The target was a fibronectin-binding protein from Paracoccaceae, possibly just one domain of it.

Target sequence: MDKFRRGMLVALAALPLVQGAQAQGVGLSGAYVAYGLNPDGSAYQGDVTIIHAGQSVAMTWRIGNDTYRGEGTLEGRVLSVNWGDGQPVIYVVMPNGALHGTWADGTALEKLVPD

Starting antibody Fv, numbered sequentially along each chain: VH: EVQLVQSGAEVKKPGASVKVSCKASGYTITYQDTYWVRQAPGQGLEWIGEIETIKGWTNFNEKFKSRATLTVDTSTSTAYLELSSLRSEDTAVYYCARFPFESYWGQGTLVTVSS VL: DIQMTQSPSSLSASVGDRVTITCKASQNVYSWLAWFQQKPGKAPKGLIYSASKLYSGVPSRFSGSGSGTDFTLTISSLQPEDFATYYCQQQRYVPYTFGQGTKVEIK

Predicted starting complex, target first:
């Protein structure tokens, strides 16, 4: 539960989205589609799976014919994943369950949309 | 306690197939990946391939890709390796392992291929 | 395929010795390097993942270091139960290749 996440919060009609993704208490595990921009601005798309237990996260990307793996931690709404390119990918967990992130030291972008 | 139990030793003739099972207890297989490793007598370790359970993605050592099939039955928490067109050099102990986060290994299954 | 070369292939040491095993990858694998211990007749046991992180239950006398192409497993004070063969494995690029192994024998 990060400082901005809430479990079973009693929601007023205008619930501030302090709650985590659709997965309050369920976590981030599942399949996602990745939409990204490389550092040079070229676009890519791929598939991602996430395994989430406690604060620990393991990710697998399949982009084209390539497979990448990452391991990281979720602290609050911020997911930091080491995937082996020297710099982590950093995501913010959005209220709708998507993950919005950056990699290559902030020069590249990636959005993960639940599949 | 987490335990991986593999099927028993097999003796096969060249050209046959073998199917080795790897059953997990103490956790749900749906959020882990299984990889398979073999070890010929007196030799080192050789990675065969892996299967992740969320999307069913597989990766293979190209050496085995045409002859190996990996499957997972989540209802029984059992992973399977099937290796076809066996040759004498396929004689080895076959191990399953599960990740991420922990390193769990099965006890190994000796497959002997002899004419 | 990425070739993983361990040094030495075997060594003899006494209980209490500091033991160092190196592993060299033929190309950059970043920090995606694991170490395994295997005793005769037994399955491998994970010691280290991500170059330097210990698996749960692994004694703190084991440590890993390195990145890129050069990696080291250190046993700070060798114990009788550490008599085994040790393998590195790169986990960055398919196929995830193992080193040839280092046999540690007690004098």
């Amino acid at each position: 539960m990060d400082k901005f996440r809430r479990g079973m919060l009693v929601a007023l009609a205008a619930l501030p989205l302090v709650q985590g993704a659709q997965a309050q208490g369920v976590g981030l595990s599942g399949a996602y589609v990745a939409y990204g921009l490389n550092p040079d601005g070229s676009a890519y798309q791929g598939d991602v799976t996430i395994i989430h237990a406690g604060q620990s996260v393991a990710m697998t990307w399949r982009i084209g014919n390539d497979t990448y793996r990452g391991e990281g931690t979720l602290e609050g709404r911020v997911l930091s994943v080491n995937w082996g390119d020297g710099q982590p990918v950093i995501y913010v967990v959005m209220p709708n369950g998507a993950l919005h992130g950056t990699w290559a030291d902030g020069t590249a972008l990636e959005k993960l949309v639940p599949d | 306690e987490v335990q991986l139990v593999q099927s028993g030793a097999e003796v096969k003739k060249p050209g046959a197939s073998v199917k080795v099972s790897c059953k997990a207890s103490g956790y749900t297989i749906t959020y882990q990946d299984t990889y398979w490793v073999r070890q010929a007598p007196g030799q080192g370790l050789e990675w065969i391939g892996e299967i992740e359970t969320i999307k069913g993605w597989t990766n293979f050592n190209e050496k085995f890709k045409s002859r190996a099939t990996l499957t997972v039955d989540t209802s029984t928490s059992t992973a399977y390796l099937e290796l076809s067109s066996l040759r004498s050099e396929d004689t080895a102990v076959y191990y399953c392992a599960r990740f991420p986060f922990e390193s769990y290994w099965g006890q190994g299954t000796l497959v002997t291929v002899s004419s | 395929d990425i070739q993983m070369t361990q040094s030495p292939s075997s060594l003899s040491a006494s209980v209490g010795d500091r033991v160092t095993i190196t592993c060299k990858a033929s190309q950059n694998v970043y920090s995606w390097l694991a170490w395994f211990q295997q005793k005769p007749g037994k399955a491998p046991k994970g010691l280290i993942y991500s170059a330097s992180k210990l698996y749960s239950g692994v004694p703190s006398r084991f440590s890993g270091s390195g990145s890129g192409t050069d990696f080291t497993l250190t046993i700070s004070s060798l114990q009788p139960e550490d008599f085994a063969t040790y393998y590195c494995q790169q986990q960055r690029y398919v196929p995830y290749t193992f080193g040839q192994g280092t046999k540690v024998e007690i004098k």

All structures and binding effects here were predicted by computation, and none was measured.

## Design 1: VH Phe101

As far as predicted binding went, VH p.Phe101Ser was detrimental. In the baseline, this CDR-H3 ring lay across target Ile51, Ala53, Ser56, Val57 and Ala58, a largely nonpolar patch of strand surface. With serine, the model could not place the antibody reliably. A small polar side chain probably left too much of that patch uncovered, and phenylalanine stayed.

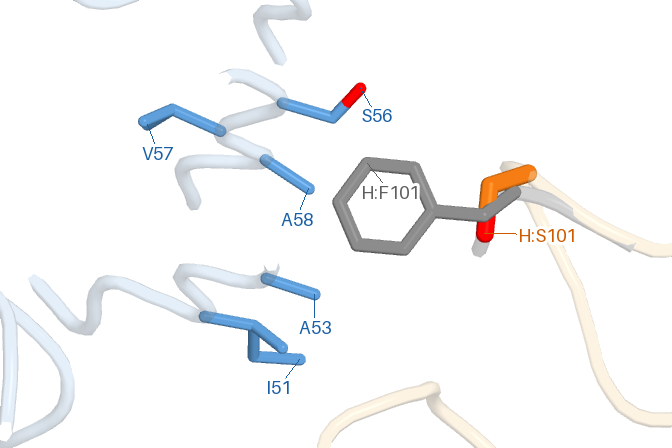
VH p.Phe101Ser overlaid on the earlier pose, with the old side chain gray, the new one orange, and target Ile51, Ala53, Ser56, Val57 and Ala58 blue. Each close-up shows one of several predicted models, with close polar atoms joined by dashes; some don't hold up in repeat predictions, and the text doesn't count them.

## Design 2: VL Tyr30

The binder with VL p.Tyr30Thr was expected to bind less avidly than the baseline. The CDR-L1 tyrosine had rested against target loop residues Gly84 and Asp85 and hydrogen-bonded to Asp85. The variant gave no trustworthy docking arrangement. Threonine also has a hydroxyl, so I suspect it lacked the ring's reach and surface. Tyrosine was retained.

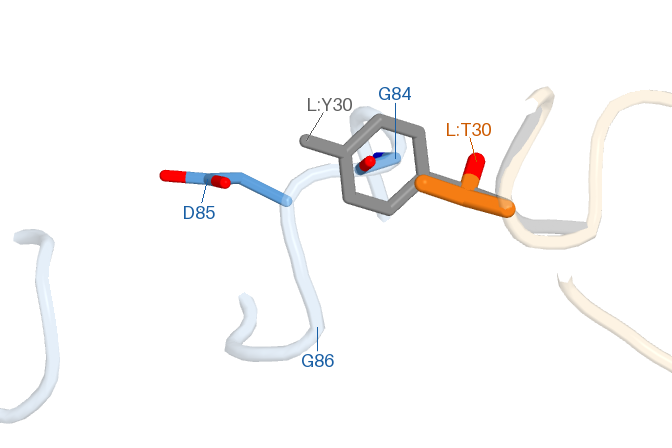
VL p.Tyr30Thr overlaid on the earlier pose, beside target Gly84, Asp85 and Gly86.

## Design 3: VH Asp33

Honestly, the VH p.Asp33Ile mutant looked like a big improvement in the predictions. The CDR-H1 aspartate had formed a salt bridge with target Arg69, whereas isoleucine packed against target Ile51 in a shifted pose. Burying a charge costs favorable interactions with water, and VH Glu50 already offered that arginine a partner. A nonpolar contact was plausibly worth more than the extra ion pair. This became the baseline.

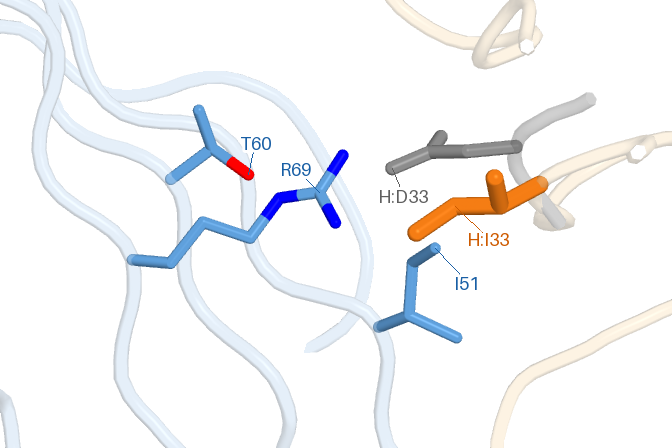
VH p.Asp33Ile with target Ile51, Thr60 and Arg69.

## Design 4: VL Arg92

With VL p.Arg92Leu, predicted binding stayed about where it was. The CDR-L3 arginine only grazed target Gly84. The pose moved, and leucine brushed target Arg6, Gly7 and Met8 as well as Gly84. Such glancing contacts probably buried too little surface to matter, so the baseline kept arginine.

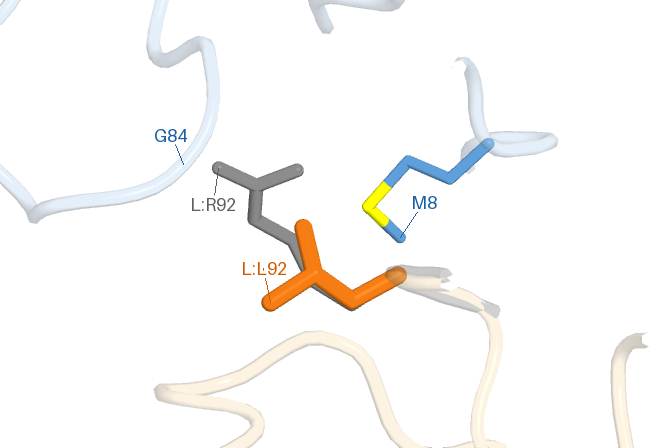
VL p.Arg92Leu near target Met8 and Gly84, with the old binder overlaid on the new pose.

## Design 5: VH Ile33

Carrying VH p.Ile33Pro, the binder underperformed the baseline in modelled binding. Isoleucine's packing against target Ile51 disappeared, and proline found no consistent partner. As the pose shifted, VH Ile54 lost target Gly30 and Thr49, and VH Lys55 also lost Thr49.

New contacts did not compensate: VH Tyr31 met target Gly30, VH Gln32 met target Ile51, and VH Lys55 formed a salt bridge with target Asp47. Isoleucine stayed, its advantage apparently lying in reaching the target as well as in being uncharged.

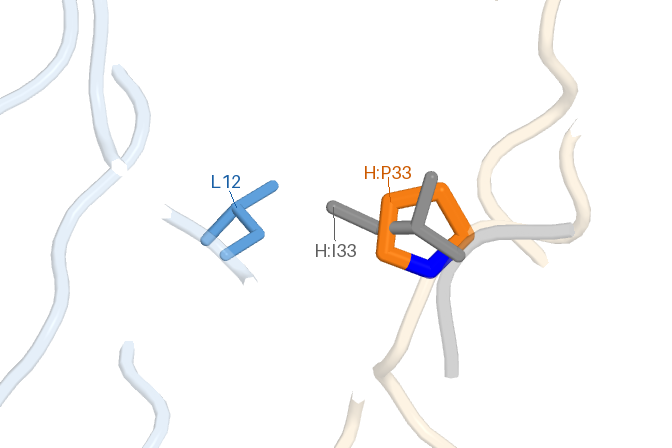
VH p.Ile33Pro with target Leu12, the old binder overlaid on the new pose.

## Design 6: VH Ile54

For computed binding, VH p.Ile54Leu was detrimental. This CDR-H2 isoleucine sat against target Gly30, Ala31 and Thr49, and leucine held on to Gly30 and Ala31 only. The antibody also shifted, separating VH Ile33 from target Ile51 and VH Lys55 from target Thr49.

It picked up packing of VH Tyr31 on target Gly30 and VH Glu52 on target Thr49, plus a hydrogen bond from VH Asn59 to target Thr67. Since leucine and isoleucine are isomers, branching shape was the likely issue. The change was dropped.

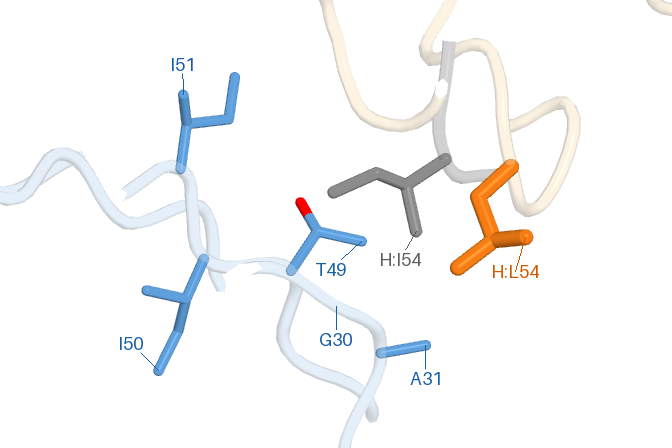
VH p.Ile54Leu with target Gly30, Ala31, Thr49, Ile50 and Ile51.

## Design 7: VH Ile54

The binder with VH p.Ile54Pro was predicted to bind less avidly than the baseline. Proline maintained none of isoleucine's contacts. In the altered pose, VH Lys55 and VH Trp57 both came off target Thr49, and the tryptophan also left target Thr60.

VH Glu52 gained packing and a hydrogen bond at target Thr60, and VH Tyr31 reached target Gly30, but these fell short. Like leucine, proline seemed unable to reproduce the fit around target Thr49, so isoleucine remained.

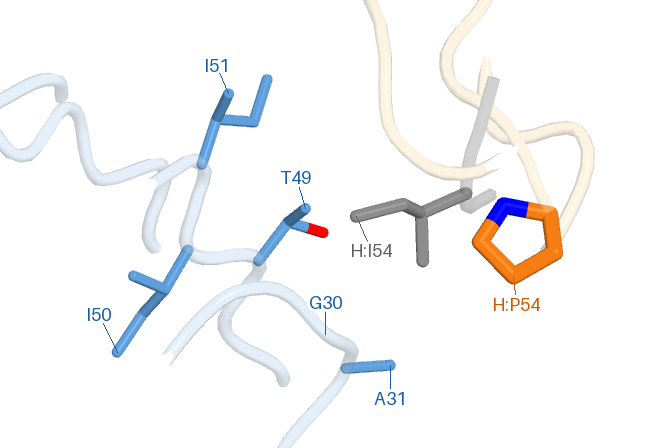
VH p.Ile54Pro with target Gly30, Ala31, Thr49, Ile50 and Ile51.

## Design 8: VH Trp57

Frankly, the VH p.Trp57Glu mutant looked like a long step backward in the model. The CDR-H2 tryptophan had spread over target Asp47, Val48, Thr49, Thr60 and Arg62, and with glutamate no dependable pose emerged. A flat indole can cover both strand surface and an arginine side chain, which a narrow, charged residue presumably could not. Tryptophan stayed.

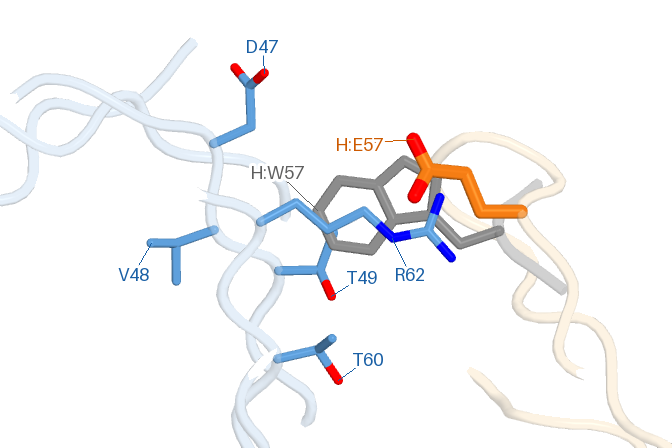
VH p.Trp57Glu overlaid on the earlier pose, with target Asp47, Val48, Thr49, Thr60 and Arg62.

## Design 9: VH Glu52

After VH p.Glu52Tyr, computed binding stayed put. In the current baseline, this CDR-H2 glutamate made only marginal contact with target Thr49. Tyrosine packed against target Thr60 and hydrogen-bonded to it. The accompanying shift brought VL Tyr96 against target Arg69 but took VH Lys55 off target Thr49. Gains and losses may have cancelled, and the change was not kept.

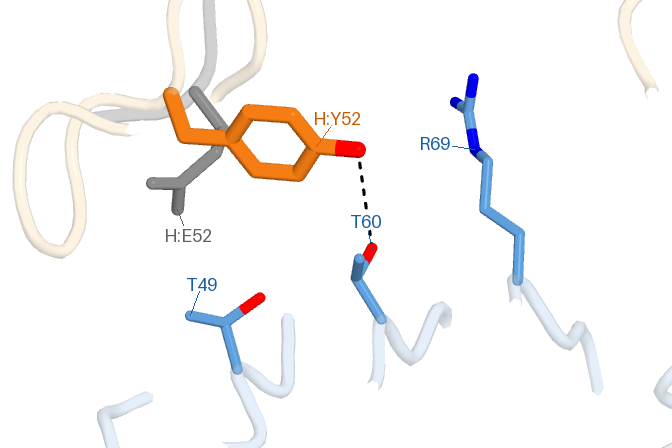
VH p.Glu52Tyr with target Thr49, Thr60 and Arg69.

## Design 10: VH Thr58

The version carrying VH p.Thr58Glu roughly matched the baseline in predicted binding. This CDR-H2 position hydrogen-bonded to target Arg62 through its backbone both before and after, despite some movement of the pose. Glutamate formed no salt bridge with the arginine. A main-chain bond can survive a side-chain swap, which probably explains the indifference. Threonine remained.

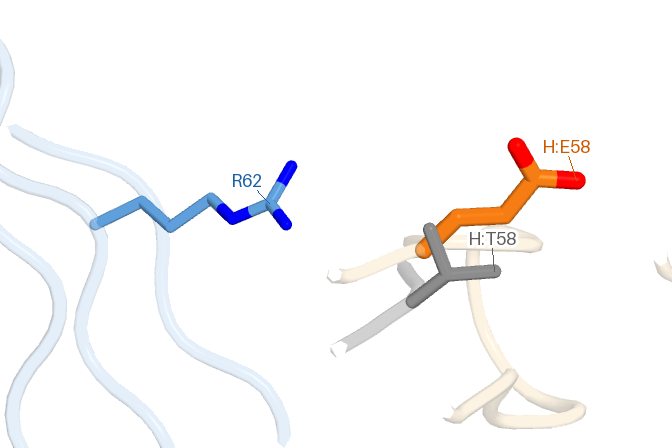
VH p.Thr58Glu beside target Arg62.

## Design 11: VL Trp32

In terms of modelled binding, VL p.Trp32Phe was beneficial. The CDR-L1 tryptophan had lain against target Arg69, Gly70 and Glu71. Phenylalanine kept Gly70 and Glu71, gave up Arg69, and reached target Asn82 and Trp83. Next door, VL Ser31 gained a hydrogen bond to target Asn82. The smaller ring may have let the loop settle closer while still covering the glycine. This became the baseline.

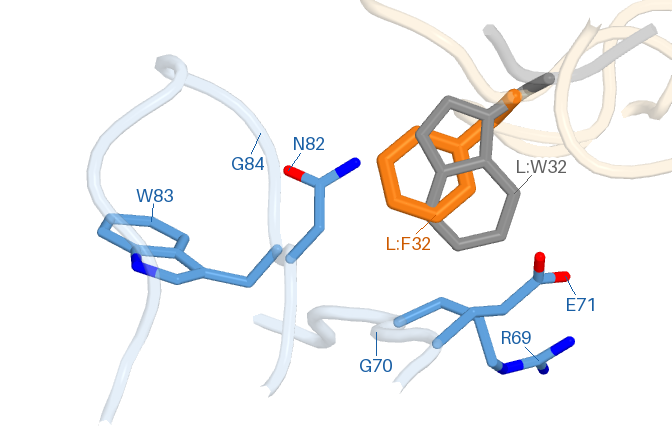
VL p.Trp32Phe with target Arg69, Gly70, Glu71, Asn82, Trp83 and Gly84.

## Design 12: VH Tyr35

The binder with VH p.Tyr35Phe was expected to bind about as avidly as the baseline. The CDR-H1 tyrosine just skimmed target Arg69, and phenylalanine had no lasting contact with the target. The hydroxyl was apparently contributing little, and the baseline stood.

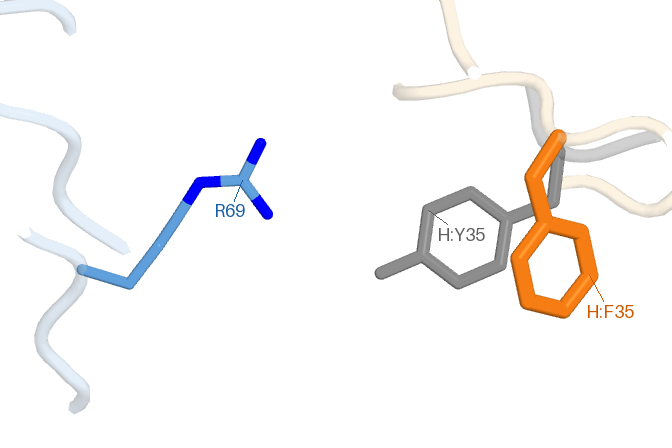
VH p.Tyr35Phe near target Arg69.

## Design 13: VL Tyr49

Honestly, the VL p.Tyr49Trp mutant looked like a wash in the predictions. The larger ring at this framework position turned a faint touch on target Glu71 into proper packing, but VL Phe32 lost contact with target Asn82. That looked like an even trade, and tyrosine stayed.

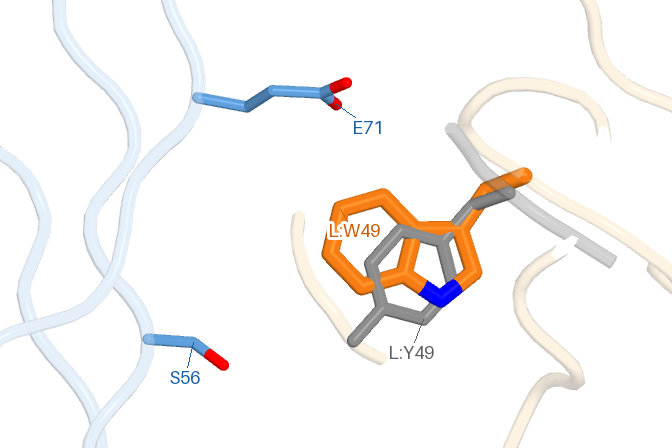
VL p.Tyr49Trp with target Ser56 and Glu71.

## Design 14: VH Trp57

With VH p.Trp57Asp, predicted binding went down sharply. Aspartate packed against target Arg62 and formed a salt bridge with it, but abandoned target Asp47, Val48, Thr49 and Thr60. Elsewhere, VH Lys55 gained a salt bridge to target Asp47, while VL Phe32 lost target Asn82. The new ion pairs seemed a poor substitute for the indole's broad coverage, and the change was discarded.

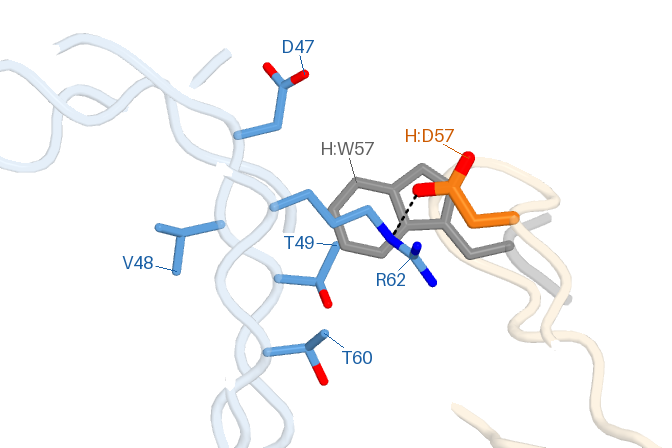
VH p.Trp57Asp with target Asp47, Val48, Thr49, Thr60 and Arg62.

## Design 15: VH Trp57

Carrying VH p.Trp57Ile, the binder fell far short of the baseline in computed binding. Of tryptophan's partners, isoleucine retained only target Arg62. VH Lys55 also lost target Thr49, and VL Tyr30 lost target Asp85.

A new hydrogen bond from VH Tyr35 to target Arg69 did not rescue it, nor did VH Asn59 packing against and hydrogen-bonding to target Thr67. With acidic and aliphatic replacements all faring badly, the common factor was probably the missing large, flat ring. Tryptophan was kept.

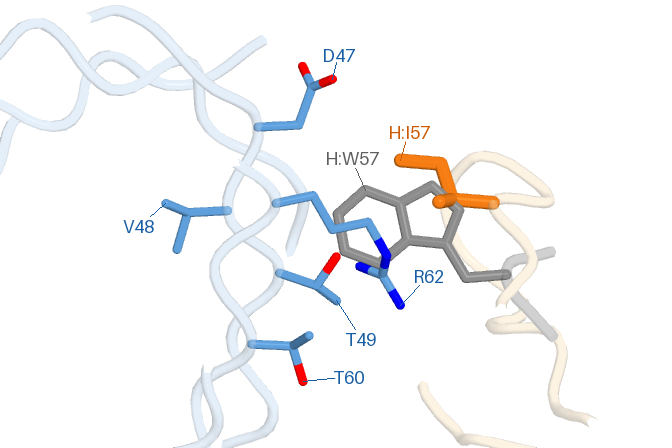
VH p.Trp57Ile with target Asp47, Val48, Thr49, Thr60 and Arg62.

## Design 16: VH Gln32

As far as predicted binding went, VH p.Gln32Ala was beneficial. Both glutamine and alanine at this CDR-H1 position made only slight contact with target Ile51, so their contacts did not explain the gain. The change was carried forward.

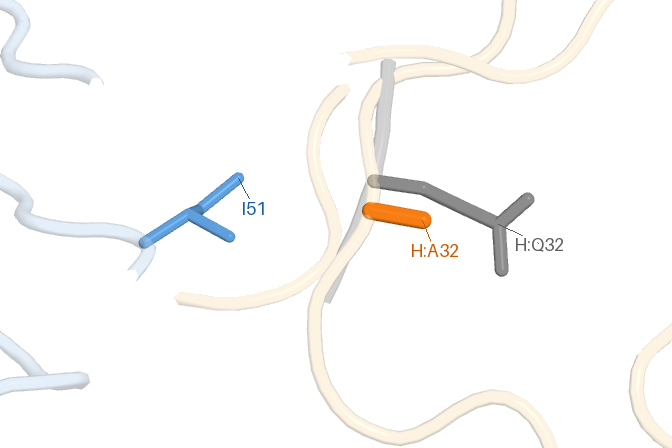
VH p.Gln32Ala near target Ile51.

## The resulting antibody

The best design combined VH p.Asp33Ile, VL p.Trp32Phe and VH p.Gln32Ala. Its interface was modelled confidently, and its predicted binding was far better than that of the starting antibody.

Final sequence: VH: EVQLVQSGAEVKKPGASVKVSCKASGYTITYAITYWVRQAPGQGLEWIGEIETIKGWTNFNEKFKSRATLTVDTSTSTAYLELSSLRSEDTAVYYCARFPFESYWGQGTLVTVSS VL: DIQMTQSPSSLSASVGDRVTITCKASQNVYSFLAWFQQKPGKAPKGLIYSASKLYSGVPSRFSGSGSGTDFTLTISSLQPEDFATYYCQQQRYVPYTFGQGTKVEIK

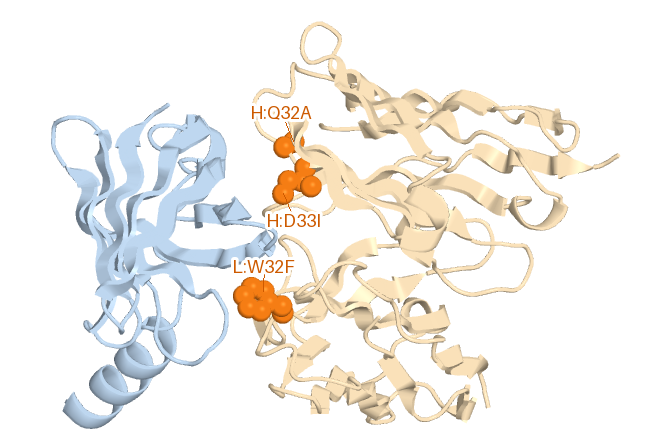
The whole final complex, with the target pale blue, the binder pale orange, and side chains that differ from the start as orange spheres.

## What the predictions favored

On VH, the predictions favored well-fitted nonpolar side chains lying across the target's strands. That meant the large indole of VH Trp57 between target Asp47 and Arg62, the ring of VH Phe101 over the patch from target Ile51 to Ala58, and VH Ile33 against target Ile51. VH Ile54 suited target Gly30, Ala31 and Thr49 better than even leucine did. Alanine was preferred to glutamine at VH position 32, for unclear reasons.

On VL, they favored Tyr30 against target Gly84 and Asp85, and the smaller aromatic Phe32, which ended up against target Gly70 and Trp83.

Polar contacts accompanied this packing in the final model. VH Glu50 and VL Tyr96 engaged target Arg69, VH Lys55 paired with target Asp115, and VH Asn59 and the backbone of VH Thr58 bonded to target Arg62. VL Ser31 bonded to target Asn82, VL Ser50 to target Glu71, and VL Arg92 to the backbone of target Trp83. Most of these were never tested individually. The swaps tried at VH positions 35, 52 and 58 and VL positions 49 and 92 made little predicted difference.

The predictions argued against replacing VH Trp57, VH Phe101 or VL Tyr30 with small side chains, and against proline at VH positions 33 and 54. They also disfavored trading broad packing for a salt bridge, even with a target arginine within reach.